Engineer: The target is the PucR C-terminal helix-turn-helix domain-containing protein from Actinomycetes: MALLAEVPQDTVRGNADVAAIARIADDSPEDLETLGTYCATGSLRRAADLLHLHHSSVARHLEQTGKTLGIDLTEPTGLLRARLALTAWRLLDE

The starting nanobody, numbered sequentially along its chain, is: EVQLVESGGGLVQPGGSLRLSCAASGFLFSFALLHWVRQAPGKGLEWIGRIFGGRNTKYAPSLKSLVTISRDNSKNTLYLQMNSLRAEDTATYYCVRSHSSKPPTGDGHWGQGTTVTVSS

Predicted starting complex, target first:
Amino acid sequence: MALLAEVPQDTVRGNADVAAIARIADDSPEDLETLGTYCATGSLRRAADLLHLHHSSVARHLEQTGKTLGIDLTEPTGLLRARLALTAWRLLDE
Amino acid sequence: EVQLVESGGGLVQPGGSLRLSCAASGFLFSFALLHWVRQAPGKGLEWIGRIFGGRNTKYAPSLKSLVTISRDNSKNTLYLQMNSLRAEDTATYYCVRSHSSKPPTGDGHWGQGTTVTVSS
């Protein structure tokens, strides 16, 4: 996202959502794989198919990730917040 | 269907370097958690490391200074760079998708492997 690339990297690193995503990437990257796949497909079932997991496992991973981030991933504003934080983290990770 | 195809193996002299490739399909590559594992003849599986995203890597401590895992999302390709190769690096090398940060033990999706032989 071009606009996010214009934010100073230290400002991005200091964002609480981005910091939480960075910790998940270190501790349980499989949860970010699930989050990223869900954000990309918009569908629990499509994400489960791409991850080759049961949909109940995907749902459990997303629920845990939502709790860790303090974001309700079932709400559109929550999902948008998580997508923005994930995108910002990916720009740092480049 | 998940497919992983390793390539780039061959005969290398001690002290040499080699880059292995893994072509991937059948899953969303850009957010995939991916591993490299090797098996020396007559030995068990040895985990080399894993990558998530572009730079989030972890390596077996004994190999950390000798290997680098990277990926190219535009080519759906995972890489393993190996340096300062020794005879004990002779093995079949596999890329693995298991949806777990723990070292794979045979679970998940595996390629057929590419063989590296380090010999003078």
């Amino acid at each position: 996202m071009a606009l996010l690339a214009e934010v100073p990297q230290d400002t991005v690193r200091g964002n609480a959502d981005v910091a939480a995503i960075a910790r998940i990437a270190d501790d349980s990257p499989e949860d970010l794989e699930t989050l990223g796949t869900y954000c990309a497909t918009g569908s629990l079932r499509r994400a489960a198919d791409l991850l080759h997991l049961h949909h109940s496992s995907v749902a459990r991973h997303l629920e845990q990730t939502g709790k860790t981030l303090g974001i309700d991933l079932t709400e559109p504003t929550g999902l948008l917040r998580a997508r923005l934080a994930l995108t910002a983290w990916r720009l740092l990770d480049e | 269907e998940v497919q992983l195809v390793e390539s780039g193996g061959g005969l290398v002299q001690p002290g040499g370097s080699l880059r292995l490739s893994c072509a991937a399909s059948g899953f969303l590559f850009s957010f995939a958690l991916l591993h490299w594992v090797r098996q020396a003849p007559g030995k068990g599986l040895e985990w080399i490391g894993r990558i998530f995203g572009g730079r989030n890597t972890k390596y077996a401590p004994s190999l950390k200074s000798l290997v680098t895992i990277s990926r190219d999302n535009s080519k759906n390709t995972l890489y393993l760079q190996m340096n300062s190769l020794r005879a004990e690096d002779t093995a079949t090398y596999y890329c693995v998708r298991s949806h777990s940060s723990k070292p794979p033990t045979g679970d998940g999706h595996w390629g057929q492997g590419t063989t590296v032989t380090v010999s003078s």

Analyst: All structures and binding effects here are computed predictions, and it would take experiments to confirm them.

Engineer: After swapping F to M at position 27 and H to L at position 99 of the binder, does binding go down?

Analyst: No, predicted binding stays level. In CDR1, either residue at 27 only grazes target L50. In CDR3, L99 still rests on target L53 but gives up the histidine's packing against E30 and E33 and its hydrogen bonds to E33 and T34, suggesting those bonds are dispensable.

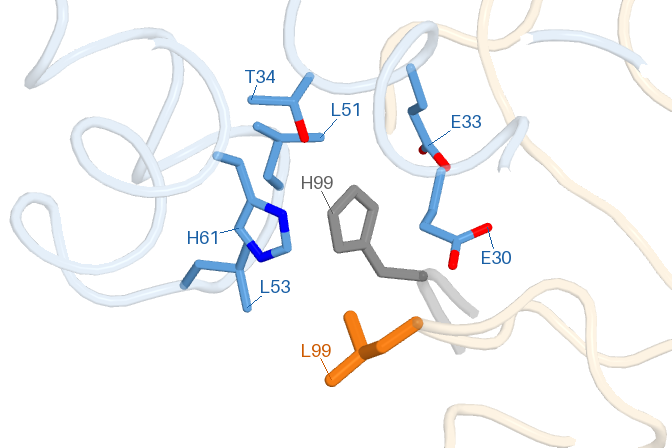
H to L at position 99, with the old side chain gray, the new one orange and target residues, including E33, T34 and L53, blue. In every panel, a dashed line is a polar contact in that particular model; only those that persist from model to model count as bonds in the text.

Engineer: With L to Q at position 28 and S to N at position 30, does the binder become less sticky?

Analyst: Yes, it is predicted to be less sticky. CDR1's L28 lies against target T37, whereas Q28 merely brushes target A40. Position 30 skims target R90 either way, so lost hydrophobic packing is the likelier cause, though neither swap is isolated.

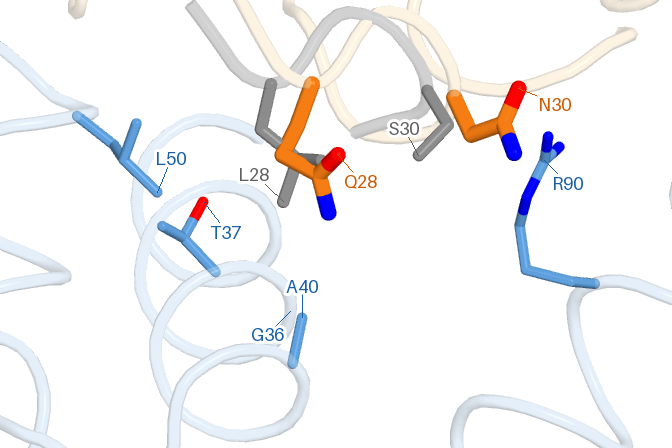
L to Q at position 28 and S to N at position 30, with target T37, A40 and R90.

Engineer: Do L to I at position 33, G to D at position 54 and N to R at position 56 improve binding?

Analyst: No, predicted binding is far worse. In the reference, binder L33 touches target P29 and E30, the G54 backbone bonds to target D93, and N56 bonds to target A25 and D26. The new design cannot be placed reliably, so repulsion between the added aspartate and target D93 is only a guess.

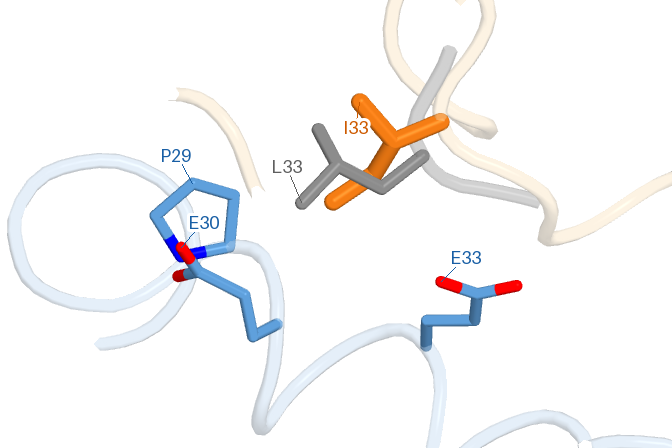
L to I at position 33, with target P29, E30 and E33.

Engineer: Is F to W at position 52 an improvement over the reference?

Analyst: No, it is a predicted step backward. This CDR2 ring still meets target P29, L32 and W89 but leaves E33. Binder L33 loses its backbone bond to target E33 and binder F31 leaves target L86, although binder L28 gains target L50. The larger ring may nudge its neighbors out of place.

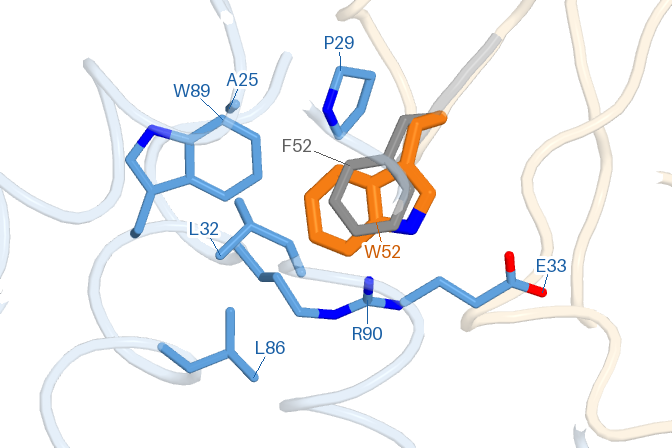
F to W at position 52, with target P29, L32, E33 and W89.

Engineer: After N to S at position 56, does binding drop?

Analyst: No, it holds level in the prediction. Serine gives up the hydrogen bonds to target D26 and the A25 backbone, leaving only glancing contact. Those bonds seem to add little, perhaps because water can replace them.

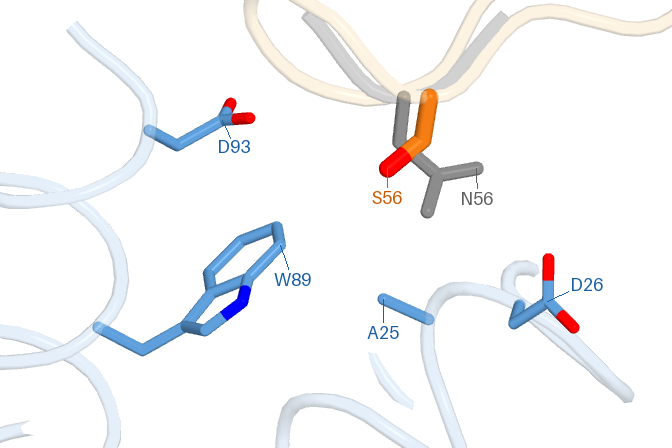
N to S at position 56, with target A25 and D26.

Engineer: With A to V at position 32 and N to R at position 56, is the binder less sticky?

Analyst: Yes, its modelled grip weakens. Binder position 32 hardly engages target E33 either way. The new R56 forms salt bridges with target D26 and D93, but binder R55 loses its backbone bond and packing with D93, and binder L33 leaves target E30. The new contacts may come at their neighbors' expense.

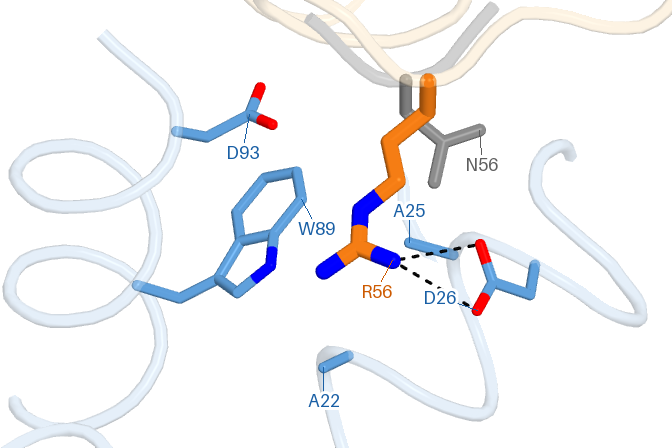
N to R at position 56, with target D26, W89 and D93.

Engineer: Do L to K at position 33 and F to K at position 52 improve binding?

Analyst: No, they make predicted binding much worse, and no dependable arrangement emerges. Both original side chains cover target P29, and the phenylalanine also meets target L32 and W89. Burying charges against that nonpolar surface is probably costly, despite the nearby glutamates.

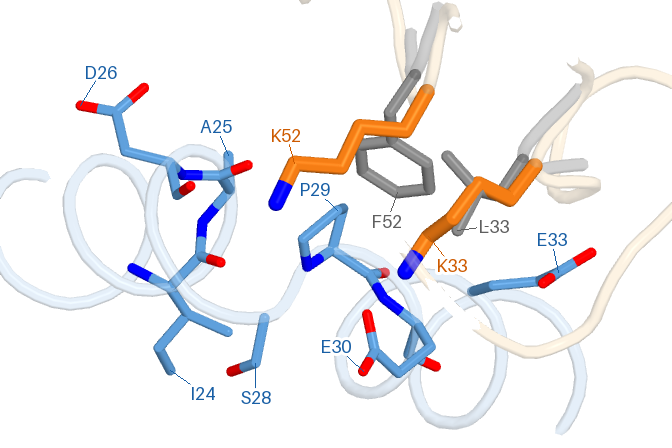
L to K at position 33 and F to K at position 52, laid onto the earlier design's pose, with target P29, E30 and E33.

Engineer: Does the design with F to D at position 31, H to F at position 99 and S to A at position 100 beat the reference?

Analyst: No, it is computed to fall behind. Binder D31 makes a salt bridge with target R90 but sacrifices the ring's packing against G36, L86 and R90. Binder F99 trades hydrogen bonds for contact with target L51 and H61, position 100 stays marginal, and binder L33 leaves target E30. No single swap can be blamed.

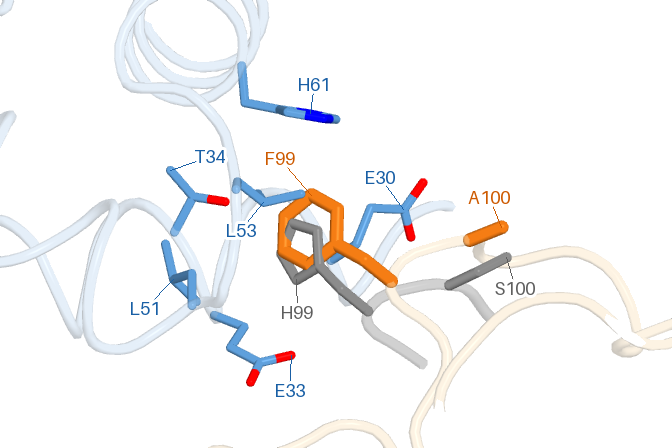
H to F at position 99 and S to A at position 100, with target E30, L51, L53 and H61.

Engineer: After A to Y at position 32 and S to R at position 100, does binding go down?

Analyst: Yes, it is expected to fall. Both small residues make only faint contact in the reference. Now binder Y32 bonds to target E33 and leans on R90, while binder R100 reaches target W89 and E94, but the nanobody sits differently. The added bulk may not fit the original arrangement.

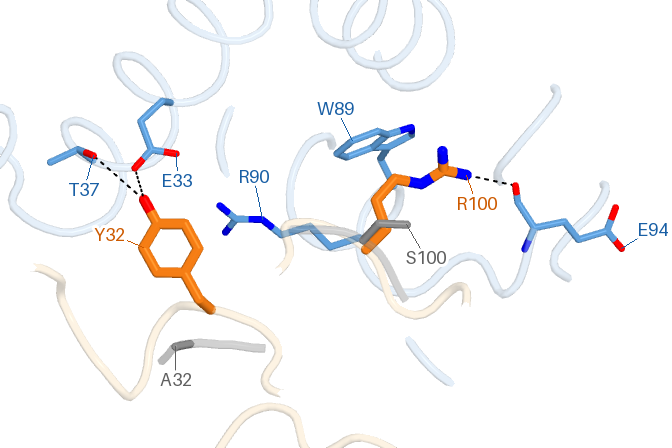
A to Y at position 32 and S to R at position 100, with the old binder laid onto the new pose beside target E33, W89, R90 and E94.

Engineer: With H to F at position 99, S to D at position 100 and G to A at position 108, is the binder less sticky?

Analyst: Yes, according to the prediction. Binder F99 picks up target L51 but lacks the histidine's hydrogen bonds, and neither D100 nor A108 makes lasting contact. Binder L33 and S101 lose their hold on target E30, possibly because the new aspartate repels that glutamate.

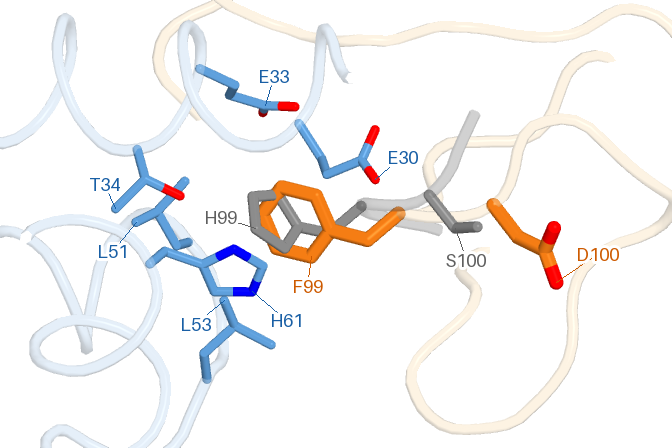
H to F at position 99 and S to D at position 100, with target E30, E33, L51 and L53.

Engineer: Does R to Y at position 55 improve binding?

Analyst: No, it makes predicted binding worse. Tyrosine lies against target D93 and E94 but loses the hydrogen bonds to both, and binder S101 loses its backbone bond to target E30. This acidic end of the target plausibly prefers a positive side chain.

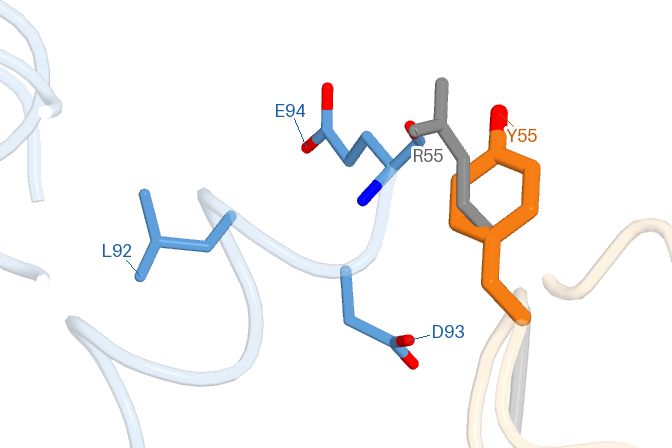
R to Y at position 55, with target D93 and E94.

Engineer: Is the design with L to I at position 33, F to V at position 52 and H to F at position 99 an improvement?

Analyst: No, it is predicted to be on par, so the starting design remains the reference. Binder I33 keeps target P29 and E30 without the backbone bond to E33, and V52 retains only target P29. Binder F99 exchanges hydrogen bonds for target L51 and H61, and binder F31 gains target E33. Gains and losses may cancel.

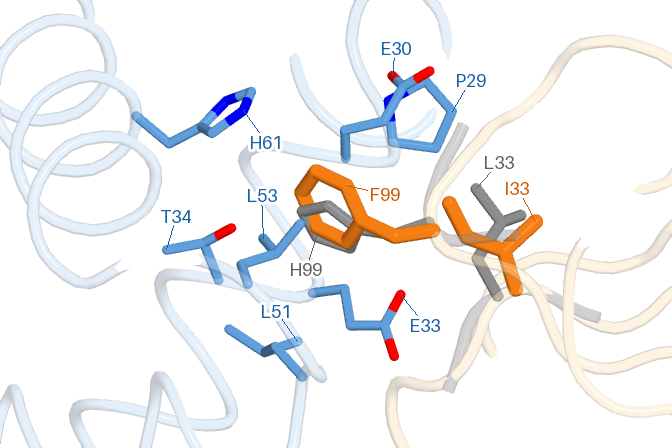
H to F at position 99 and L to I at position 33, with target P29, E30, L51 and H61.

Engineer: After F to Y at position 31 and G to S at position 54, does binding go down?

Analyst: No, predicted binding goes up instead, and both swaps enter the reference. Binder Y31 preserves the ring's contacts with target G36, L86 and R90. Binder S54 keeps the backbone bond to target D93 and adds packing there, while binder L28 gains target L50. A snugger fit may explain it, but the credit cannot be divided.

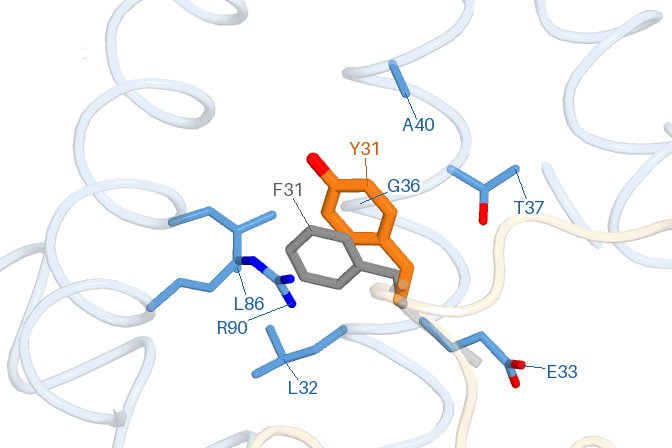
F to Y at position 31, with target G36, L86 and R90.

Engineer: With F to R at position 27, does the binder become less sticky?

Analyst: Yes, it is modelled as less sticky. A ring that only grazes target L50 becomes a positive charge near target R46, so repulsion is a likely cause. Framework V2 also leaves target H52, and a new hydrogen bond from binder S54 to target D93 apparently fails to compensate.

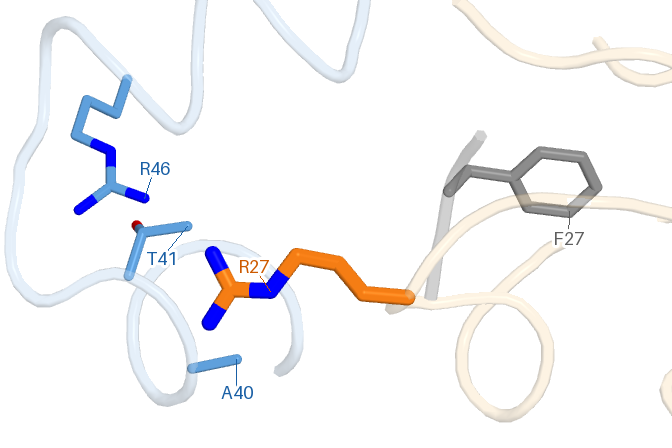
F to R at position 27, with the old binder laid onto the new pose beside target A40, T41 and R46.

Engineer: Do L to I at position 33, F to S at position 52 and H to F at position 99 improve binding?

Analyst: Yes, predicted binding improves, and all three swaps carry forward. In the outgoing reference, binder H99 rests only on target L53, whereas F99 also spans E30, E33, T34, L51 and H61. Binder I33 keeps its packing, and S52 retains just target P29. Binder Y31 gains target L32 and E33, and the G53 backbone bonds to target R90, perhaps because serine leaves room. This seems to outweigh losses that include the backbone bonds from binder positions 33 and 54.

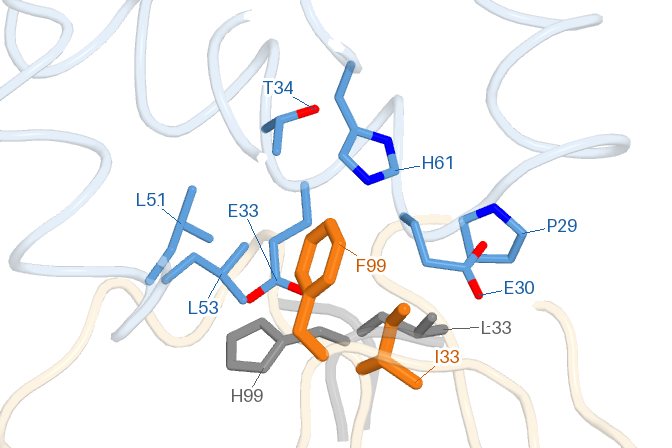
H to F at position 99 and L to I at position 33, with target P29, E33, T34, L53 and H61.

Engineer: Is R to W at position 97 an improvement over that reference?

Analyst: Yes, it is a predicted improvement and becomes the reference. This CDR3 arginine forms a salt bridge with target E33 and hydrogen bonds to H52 and the L50 backbone. Tryptophan instead hydrogen-bonds to E33 and lies against L51 and H52. Binder V2 regains target H52 and the I33 backbone bonds to target E33, though binder F99 leaves L51. A broad ring with a hydrogen-bond donor seems to suit this partly nonpolar patch.

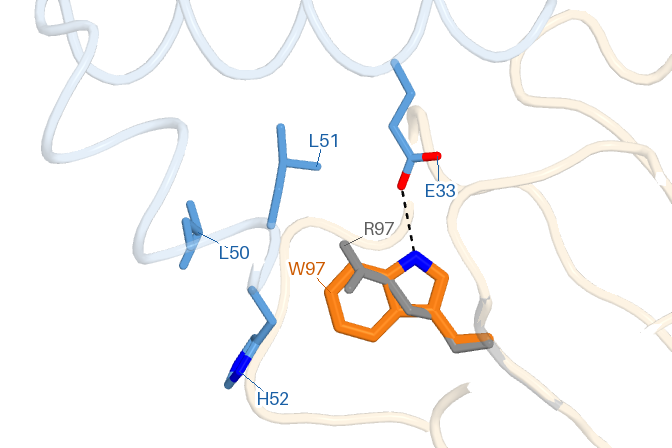
R to W at position 97, with target E33, L51 and H52.

Engineer: After S to G at position 52, G to D at position 53 and F to Y at position 99, does binding drop?

Analyst: Yes, predicted binding drops sharply. Binder G52 lets go of target P29, D53 meets target W89 in place of the backbone bond to R90, and binder R55 loses a salt bridge with target D93. Binder Y99 adds hydrogen bonds to target E30, T34 and H61. The damage may lie in CDR2, but the swaps are not separated.

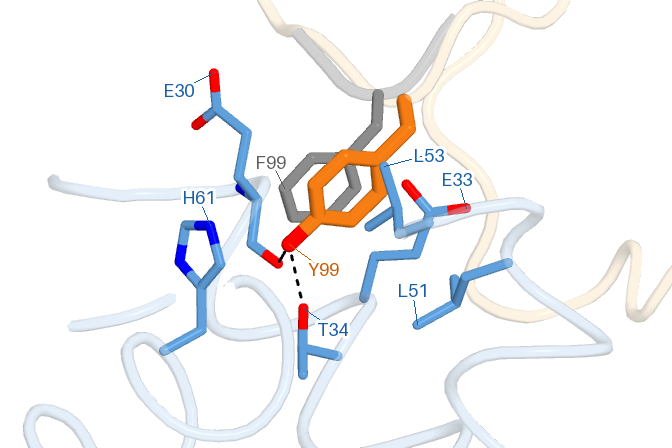
F to Y at position 99, with target E30, T34 and H61.

Engineer: With S to R at position 54, is the binder less sticky?

Analyst: Yes, it is predicted to be far less sticky. In the reference, this serine sits against target W89. Arginine may be too large for the space, but there is no trustworthy pose to show it.

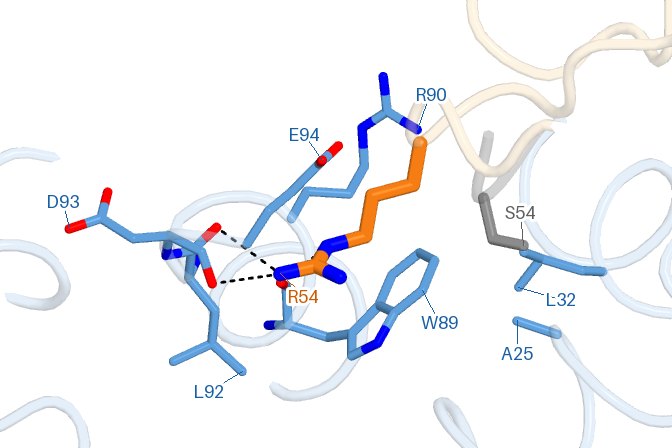
S to R at position 54, with target W89, R90 and D93.

Engineer: Do I to L at position 33 and F to E at position 99 improve binding?

Analyst: No, computed binding is far worse. Binder L33 still touches target P29 and E30 but loses the backbone bond to E33. Binder E99 keeps only target L53 from the ring's broad footprint. Leucine is tolerated in earlier designs, so the likelier cause is lost packing at 99 plus a negative charge near target E30 and E33.

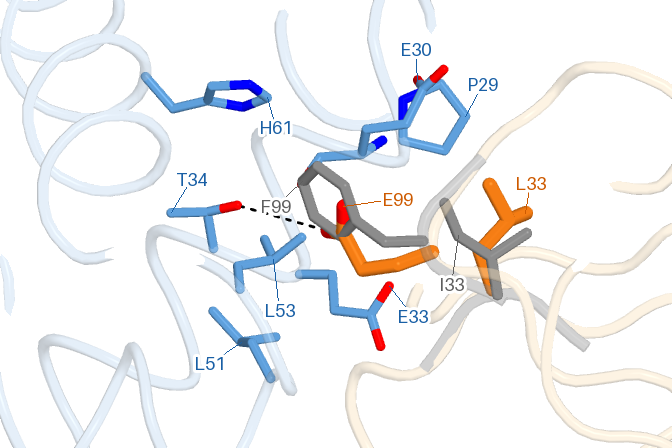
F to E at position 99 and I to L at position 33, with target P29, E30, E33 and L53.

Engineer: Which design is best overall?

Analyst: The one that adds W97 to Y31, I33, S52, S54 and F99. It has a confidently modelled interface and is predicted to bind far better than the start: EVQLVESGGGLVQPGGSLRLSCAASGFLFSYAILHWVRQAPGKGLEWIGRISGSRNTKYAPSLKSLVTISRDNSKNTLYLQMNSLRAEDTATYYCVWSFSSKPPTGDGHWGQGTTVTVSS

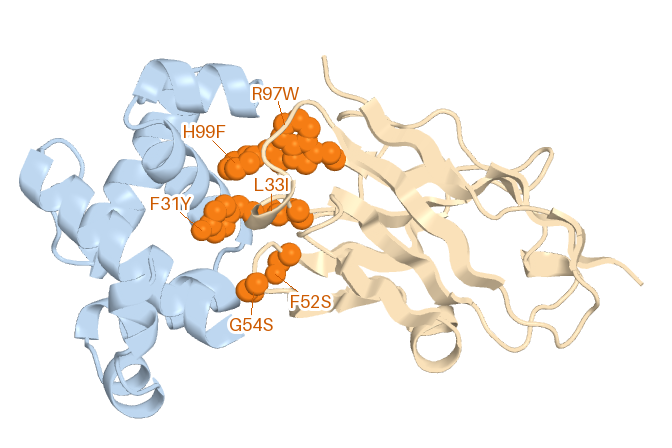
The whole final complex, with the target pale blue, the binder pale orange and side chains that differ from the start as orange spheres.

Engineer: What does this target want from a binder?

Analyst: The predictions favor aromatic side chains around target E33. Binder W97 bonds to it while covering target L51 and H52, F99 spreads over target E30, T34, L53 and H61, and Y31 reaches target L32, G36, L86 and R90. Aliphatic residues support them, with binder L28 on target T37 and I33 on target P29 and E30. In CDR2, they favor small residues at 52 to 54, followed by arginine facing target D93, while position 56 tolerates serine. Of the retained swaps, only W97 shows its benefit alone.

They disfavor tryptophan at binder position 52, arginine at 27 or 54, and tyrosine at 55. Judging from combined swaps, they also argue against lysines facing target P29 and acidic residues at binder positions 31, 53, 54, 99 or 100. Extra salt bridges and hydrogen bonds are not expected to help when the surrounding fit suffers.